The binder covers a surface formed by a helix, neighbouring strands and loops of a phage protein from Legionella, where hydrophobic side chains lie among charged ones.

The target sequence is: MMRYRGIEYKYTIIEKDGQFFGVCSFFIFTSELLYVEKKYVPEKSATKKHAKKIARLFSKSFIELCSNLYKEHDS

The starting design is a helical minibinder of 84 residues: SEKERIRGLMDIVYEILQKIFDIAEIFKKEGRKWSREELEKEITKLFSSMEKNFEKLIKKGFMTEKQVEQLRNKAVEILIRLLQ

The predicted pose of the binder on its target:
């Protein structure tokens, strides 16, 4: 389980038809509930190593976008 | 409800990010140099195409116009980072 800007996330790499891509999970805690979202990373790769790099970048970018919105309403 | 707000925000962010990655892939495959102004135009076009999505969230009180502008600015920076 990894963490970025206070949001826990993880990803798994799936192989399909000789290509690899990421499935990212984001864990958002509120005072009431834990929200879990699974999102498919759109870019596919010929290697597992590249797919991991893309999944990591996608996950961090998603969190960066959410942090600005979430932060203003979290207090 | 807060659950509905979080769901709505995550959904629109996911859609934006998918499209940012799609734009980046097009520029990478073309192999050409880009300028910040070109990328800003692409992001402006993207956000204009999603205007109704943003309006729905704003009417529900889930987002503000200020937050949409913050998203736009961040989207430009992410696209630049993907192409560097």
């Amino acid at each position: 389980m990894m963490r970025y800007r206070g949001i826990e996330y993880k990803y798994t790499i799936i192989e399909k038809d000789g290509q690899f891509f990421g499935v990212c999970s984001f864990f958002i805690f509120t005072s009431e509930l834990l929200y879990v979202e699974k999102k498919y990373v759109p870019e596919k790769s010929a290697t597992k190593k590249h797919a991991k790099k893309i999944a990591r970048l996608f996950s961090k970018s998603f969190i960066e976008l959410c942090s600005n919105l979430y932060k203003e309403h979290d207090s | 409800s807060e659950k509905e707000r979080i769901r709505g925000l995550m959904d629109i962010v996911y859609e934006i990010l998918q499209k940012i990655f799609d734009i980046a892939e097009i520029f990478k495959k073309e192999g050409r140099k880009w300028s910040r102004e070109e990328l800003e135009k692409e992001i402006t076009k993207l956000f204009s195409s999603m205007e109704k999505n943003f309006e729905k969230l704003i009417k529900k009180g889930f987002m503000t116009e200020k937050q949409v502008e913050q998203l736009r600015n961040k989207a430009v920076e992410i696209l630049i980072r993907l192409l560097q």

All structures and outcomes here come from computer prediction, and none is measured. Each trial makes mutations in the binder and is compared with the reference, the best design so far.

What does I6V+Q67I do to the starting design? Predicted affinity is essentially unchanged, so the reference stays. In the binder's first helix, V6 keeps target Y35 but loses target I28 and Y70. In its third helix, I67 keeps target L69 but loses target E72. These lost contacts appear dispensable.

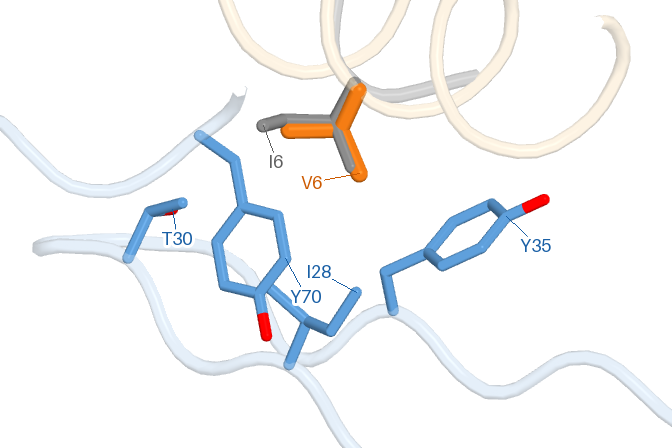
I6V is shown with target I28, Y35 and Y70, with the old side chain gray, the new one orange and target residues blue. Throughout, dashed lines are the polar contacts of just the one model drawn; some don't hold up in repeat predictions, and the text doesn't count them.

How does Y14V+F21V+D22W, all in the first helix, fare? It is predicted to impair binding and is dropped. V14 loses the tyrosine's packing on target F58 and its hydrogen bond to the backbone of target Y40. V21 gives up target L57 and only grazes F58, while W22 finds no stable partner. Shrinking both aromatic residues probably leaves this hydrophobic patch poorly covered.

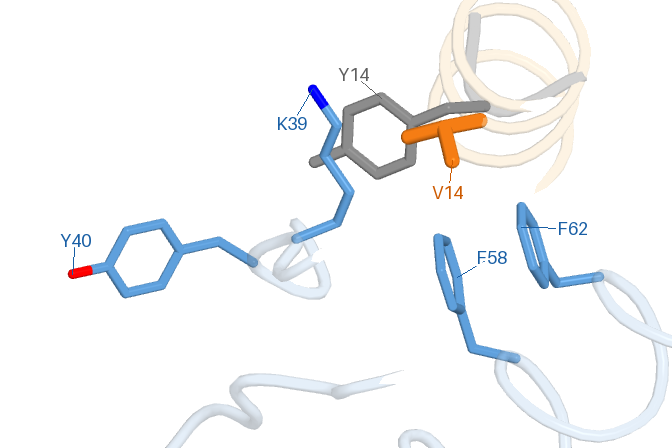
Y14V is shown with target K39, Y40, F58 and F62.

What follows from L9Q+F21W+K74E? Predicted affinity increases, and this becomes the reference. Binder F21 lay against target L57 and F58. The larger tryptophan also reaches target P42 and I54, and hydrogen-bonds to target E43. Q9 keeps the leucine's contact with target L69, and E74 still packs on target L65, though near the like-charged target E64. W21 is the likeliest contributor, but it is not tested alone.

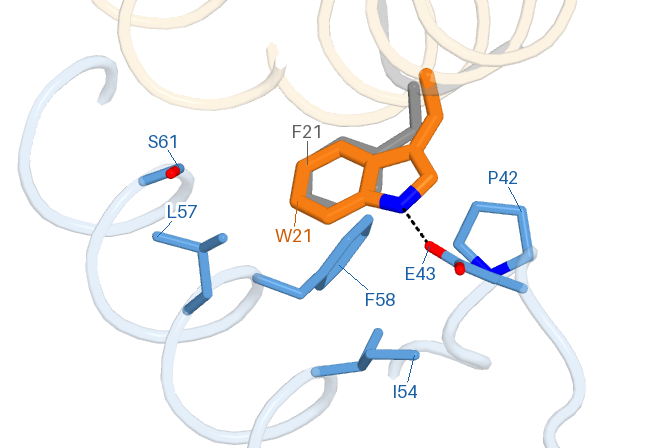
F21W is shown with target P42, E43, I54, L57 and F58.

Does R7N+D11E+I78V change anything? Predicted affinity holds level, and the mutations are set aside. N7 trades a glancing contact with target E37 for a hydrogen bond to target Y35. E11 preserves the salt bridge to target K39 but sits near target E37, and V78 still meets target S61 and L65. The new bond may be offset by repulsion and by packing lost at binder L71 and E74.

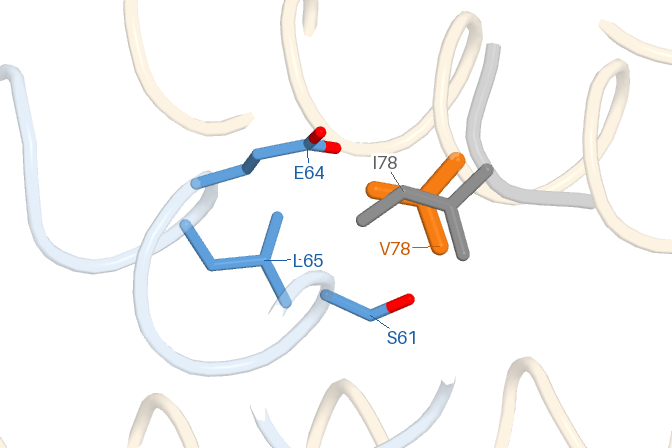
I78V is shown with target S61, E64 and L65.

What happens with E74K+I78T+R81K in the third helix? No clear change in binding is predicted, and the reference stands. K74 replaces repulsion from target E64 with a salt bridge. However, K81 loses the arginine's bridge to that residue and its hydrogen bond to target S61, and T78 only brushes target S61 and L65. Gains and losses may cancel.

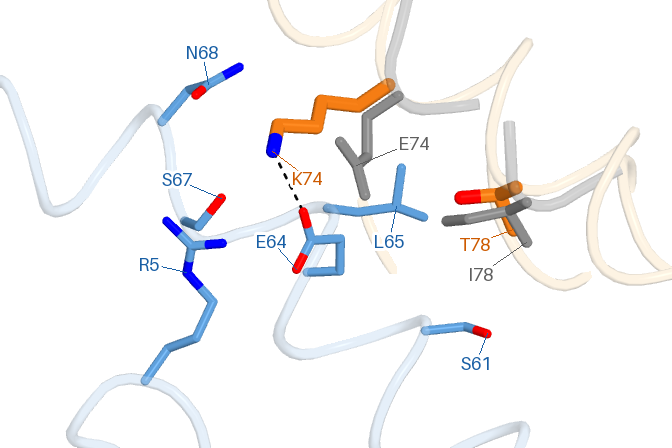
E74K and I78T are shown with target S61, E64, L65 and N68.

Does K3R+A75S matter? Predicted affinity stays about the same, so neither mutation is kept. Binder K3 rested on target Y35, whereas R3 only skims it and target L33. Position 75 hardly meets target L65 as either alanine or serine. Both positions seem peripheral.

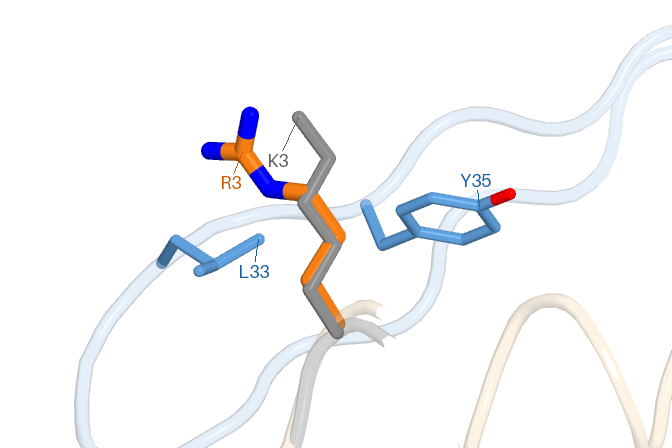
K3R is shown with target L33 and Y35.

And K3R+R5Q+R7S? This is predicted to leave binding much as it is, and the reference remains. Here R3 does rest on target Y35. Q5 loses the arginine's contact with target H73, and S7 swaps a faint contact with target E37 for one with Y35. The start of the first helix appears tolerant.

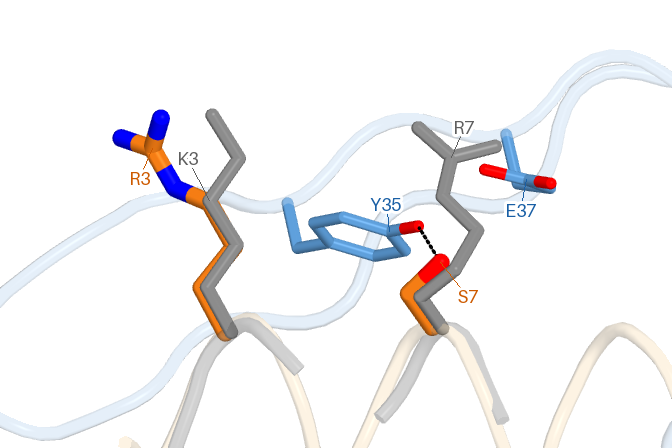
K3R and R7S are shown with target Y35 and E37.

What is the effect of M10L+Y14E? The pair is predicted to improve binding and is carried forward. L10 meets target I28, E37 and F62, as methionine did. E14 gives up target F58 and the hydrogen bond to the target Y40 backbone, but forms a salt bridge with target K39, which binder D11 relinquishes. Position 14 may be the better place for that acid, with W21 still covering F58, though leucine could also contribute.

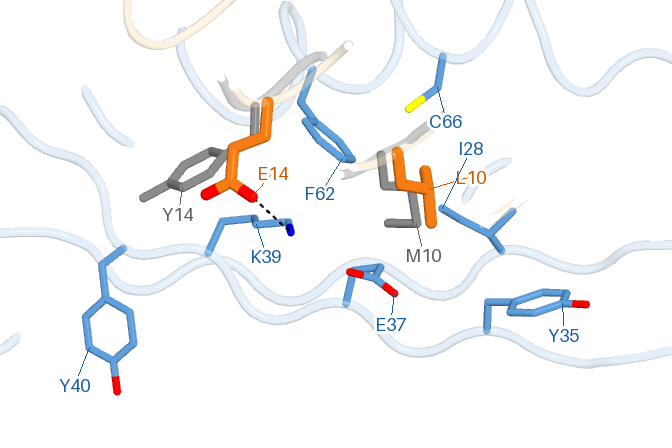
M10L and Y14E are shown with target I28, E37, K39, Y40 and F62.

How does Q67N+Q70G compare? Predicted affinity decreases, and the pair is discarded. N67 still touches target L69, while G70 loses most of the glutamine's contact with target N68. Elsewhere, hydrogen bonds from binder E2 to target Y35 and from binder R81 to target S61 disappear. The contacts do not show which mutation is responsible.

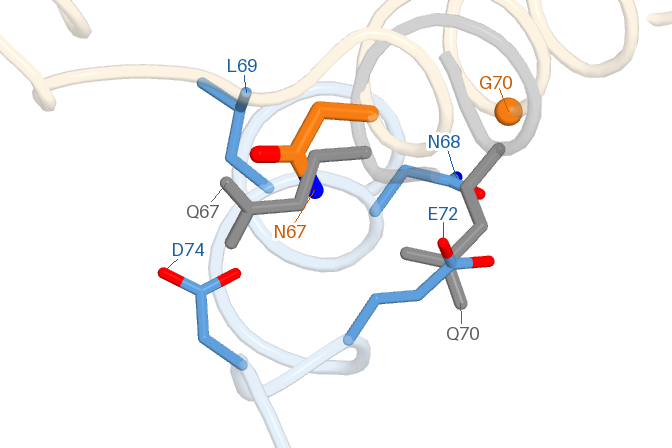
Q67N and Q70G are shown with target N68, L69 and E72.

What about E25L+Q70G? Predicted affinity increases, making this the new reference. Binder E25 sat near target E43, acid against acid, whereas leucine packs against that side chain without repulsion. Binder I16 now reaches target L65, and binder Q18 hydrogen-bonds to the target Y40 backbone. G70 again hardly touches target N68. Since Q70G also appears in the previous trial, E25L is the more plausible source of the gain.

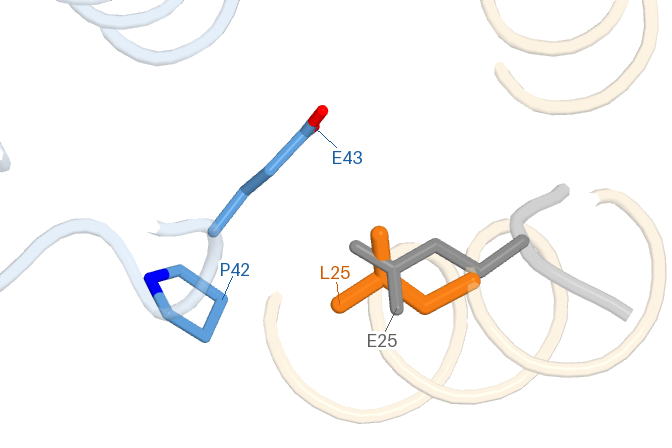
E25L is shown with target P42 and E43.

Where does E14Y+Q18K+W21F lead? Predicted affinity falls, so the reference is retained. Y14 regains target F58 and the Y40 backbone, but the salt bridge to target K39 passes back to binder D11. K18 loses the glutamine's hydrogen bond to target Y40 and most of its contact with target P42. F21 no longer reaches target P42, E43 or I54. This fits the earlier gains with E14 and W21, without separating the mutations.

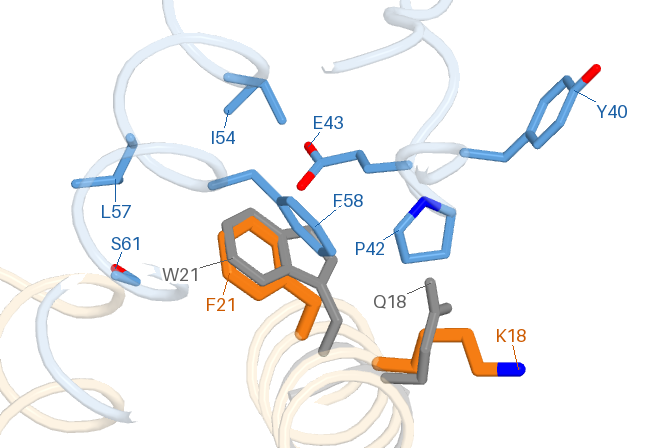
W21F and Q18K are shown with target Y40, P42, E43, I54, L57 and F58.

What does L10D+V13I bring? It is predicted to impair binding and is not adopted. D10 leaves target I28, E37 and F62, instead touching target Y35 and forming a salt bridge with target K39. I13 keeps target F62, L65 and C66 and adds L69. A short, charged side chain at position 10 probably covers the hydrophobic surface poorly, although I13 may share the cost.

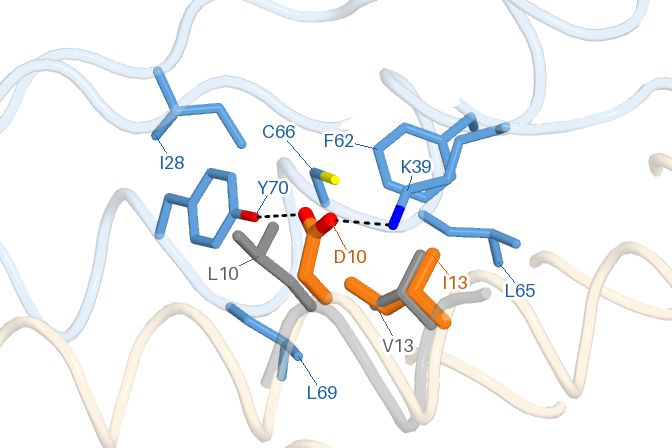
L10D and V13I are shown with target I28, K39, F62, L65, C66 and L69.

How does K3I+L10E turn out? Predicted affinity barely moves, and the reference is unchanged. I3 packs on target L33 and Y35, which lysine only grazed. E10 loses target I28 and sits near the acidic target E37, but bridges to target K39 and, unlike aspartate, retains target F62. Its extra length may explain the tolerance, or I3 may compensate.

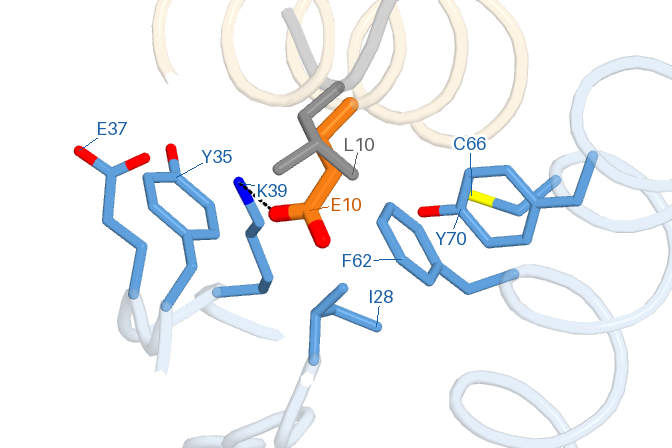
L10E is shown with target I28, Y35, E37, K39 and F62.

What comes of L17V+Q18E? Predicted affinity decreases, and both mutations are left behind. Binder L17 spans target F58, S61, F62 and L65, but valine reaches only F58. E18 loses both the target Y40 backbone and P42. Binder R81 and L82 also part from target L57. Thinner packing at the centre and the lost hydrogen bond could each contribute.

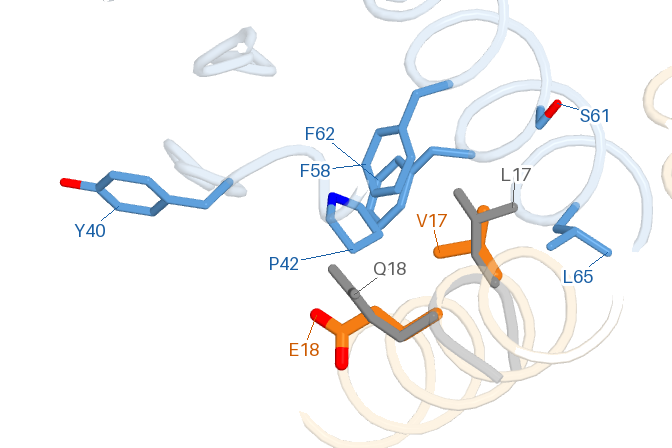
L17V and Q18E are shown with target Y40, P42, F58, S61, F62 and L65.

What does V13F+G70S do? Its predicted effect on binding is negligible, so the reference holds. F13 adds target L69 to the valine's partners, but binder L17 loses target L65. S70, like glycine, scarcely meets target N68. The larger ring seems to redistribute packing without improving it.

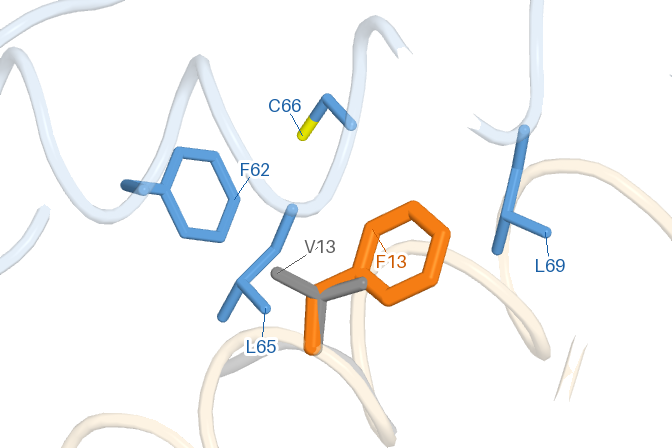
V13F is shown with target F62, L65, C66 and L69.

How does E2L+L25R+G70A perform? It is predicted to impair binding and is rejected. L2 removes a like-charge pairing with target E32 but loses the hydrogen bond to target T30. R25 exchanges packing on target E43 for a hydrogen bond to the target P42 backbone, with no salt bridge to E43. A70 touches target N68, while binder I16 loses target L65. The lost contacts may outweigh the new ones, but the cause is unresolved.

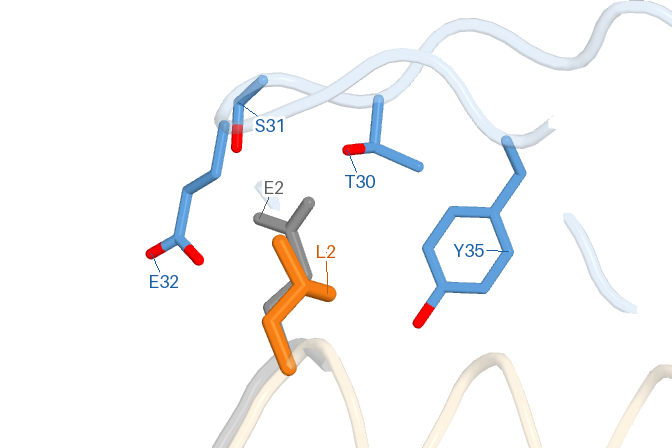
E2L is shown with target T30, E32 and Y35.

The best design comes from the E25L+Q70G trial and carries L9Q+M10L+Y14E+F21W+E25L+Q70G+K74E. Its predicted affinity is far higher than that of the starting design, and its interface is modelled with confidence.

Its sequence is: SEKERIRGQLDIVEEILQKIWDIALIFKKEGRKWSREELEKEITKLFSSMEKNFEKLIKKGFMTEKQVEGLRNEAVEILIRLLQ

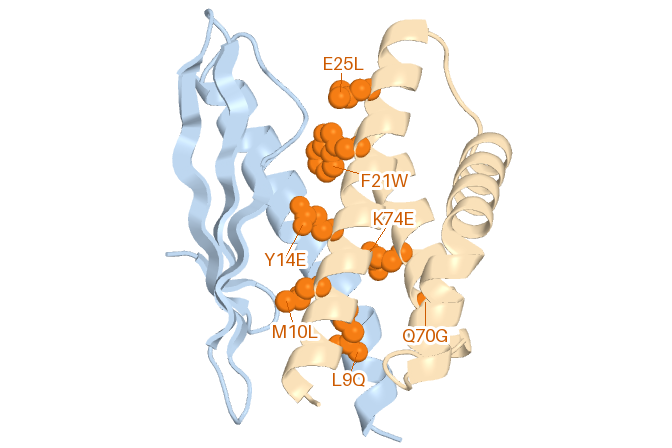
The final complex is shown with the target pale blue, the binder pale orange and the side chains that differ from the start as orange spheres.

The predictions favor a binder whose first helix covers the target's hydrophobic stretch of I54, L57, F58, F62 and L65. That means tryptophan at binder position 21, leucine at 17, a hydrophobic residue at 13, where valine suffices, and a side chain at 10 long enough to reach target F62, such as leucine. Along the edge, they favor glutamate at binder 14 opposite target K39, glutamine at 18 for the target Y40 backbone, and leucine at 25 against target E43. The third helix adds packing on target L65 and L69, while binder positions 3, 5 and 7 tolerate change.

The predictions argue against smaller side chains at binder 17 and 21, aspartate at 10, a charge of either sign at 25, and replacing the glutamine at 18. Because the mutations are tested in groups, each of these preferences remains an inference.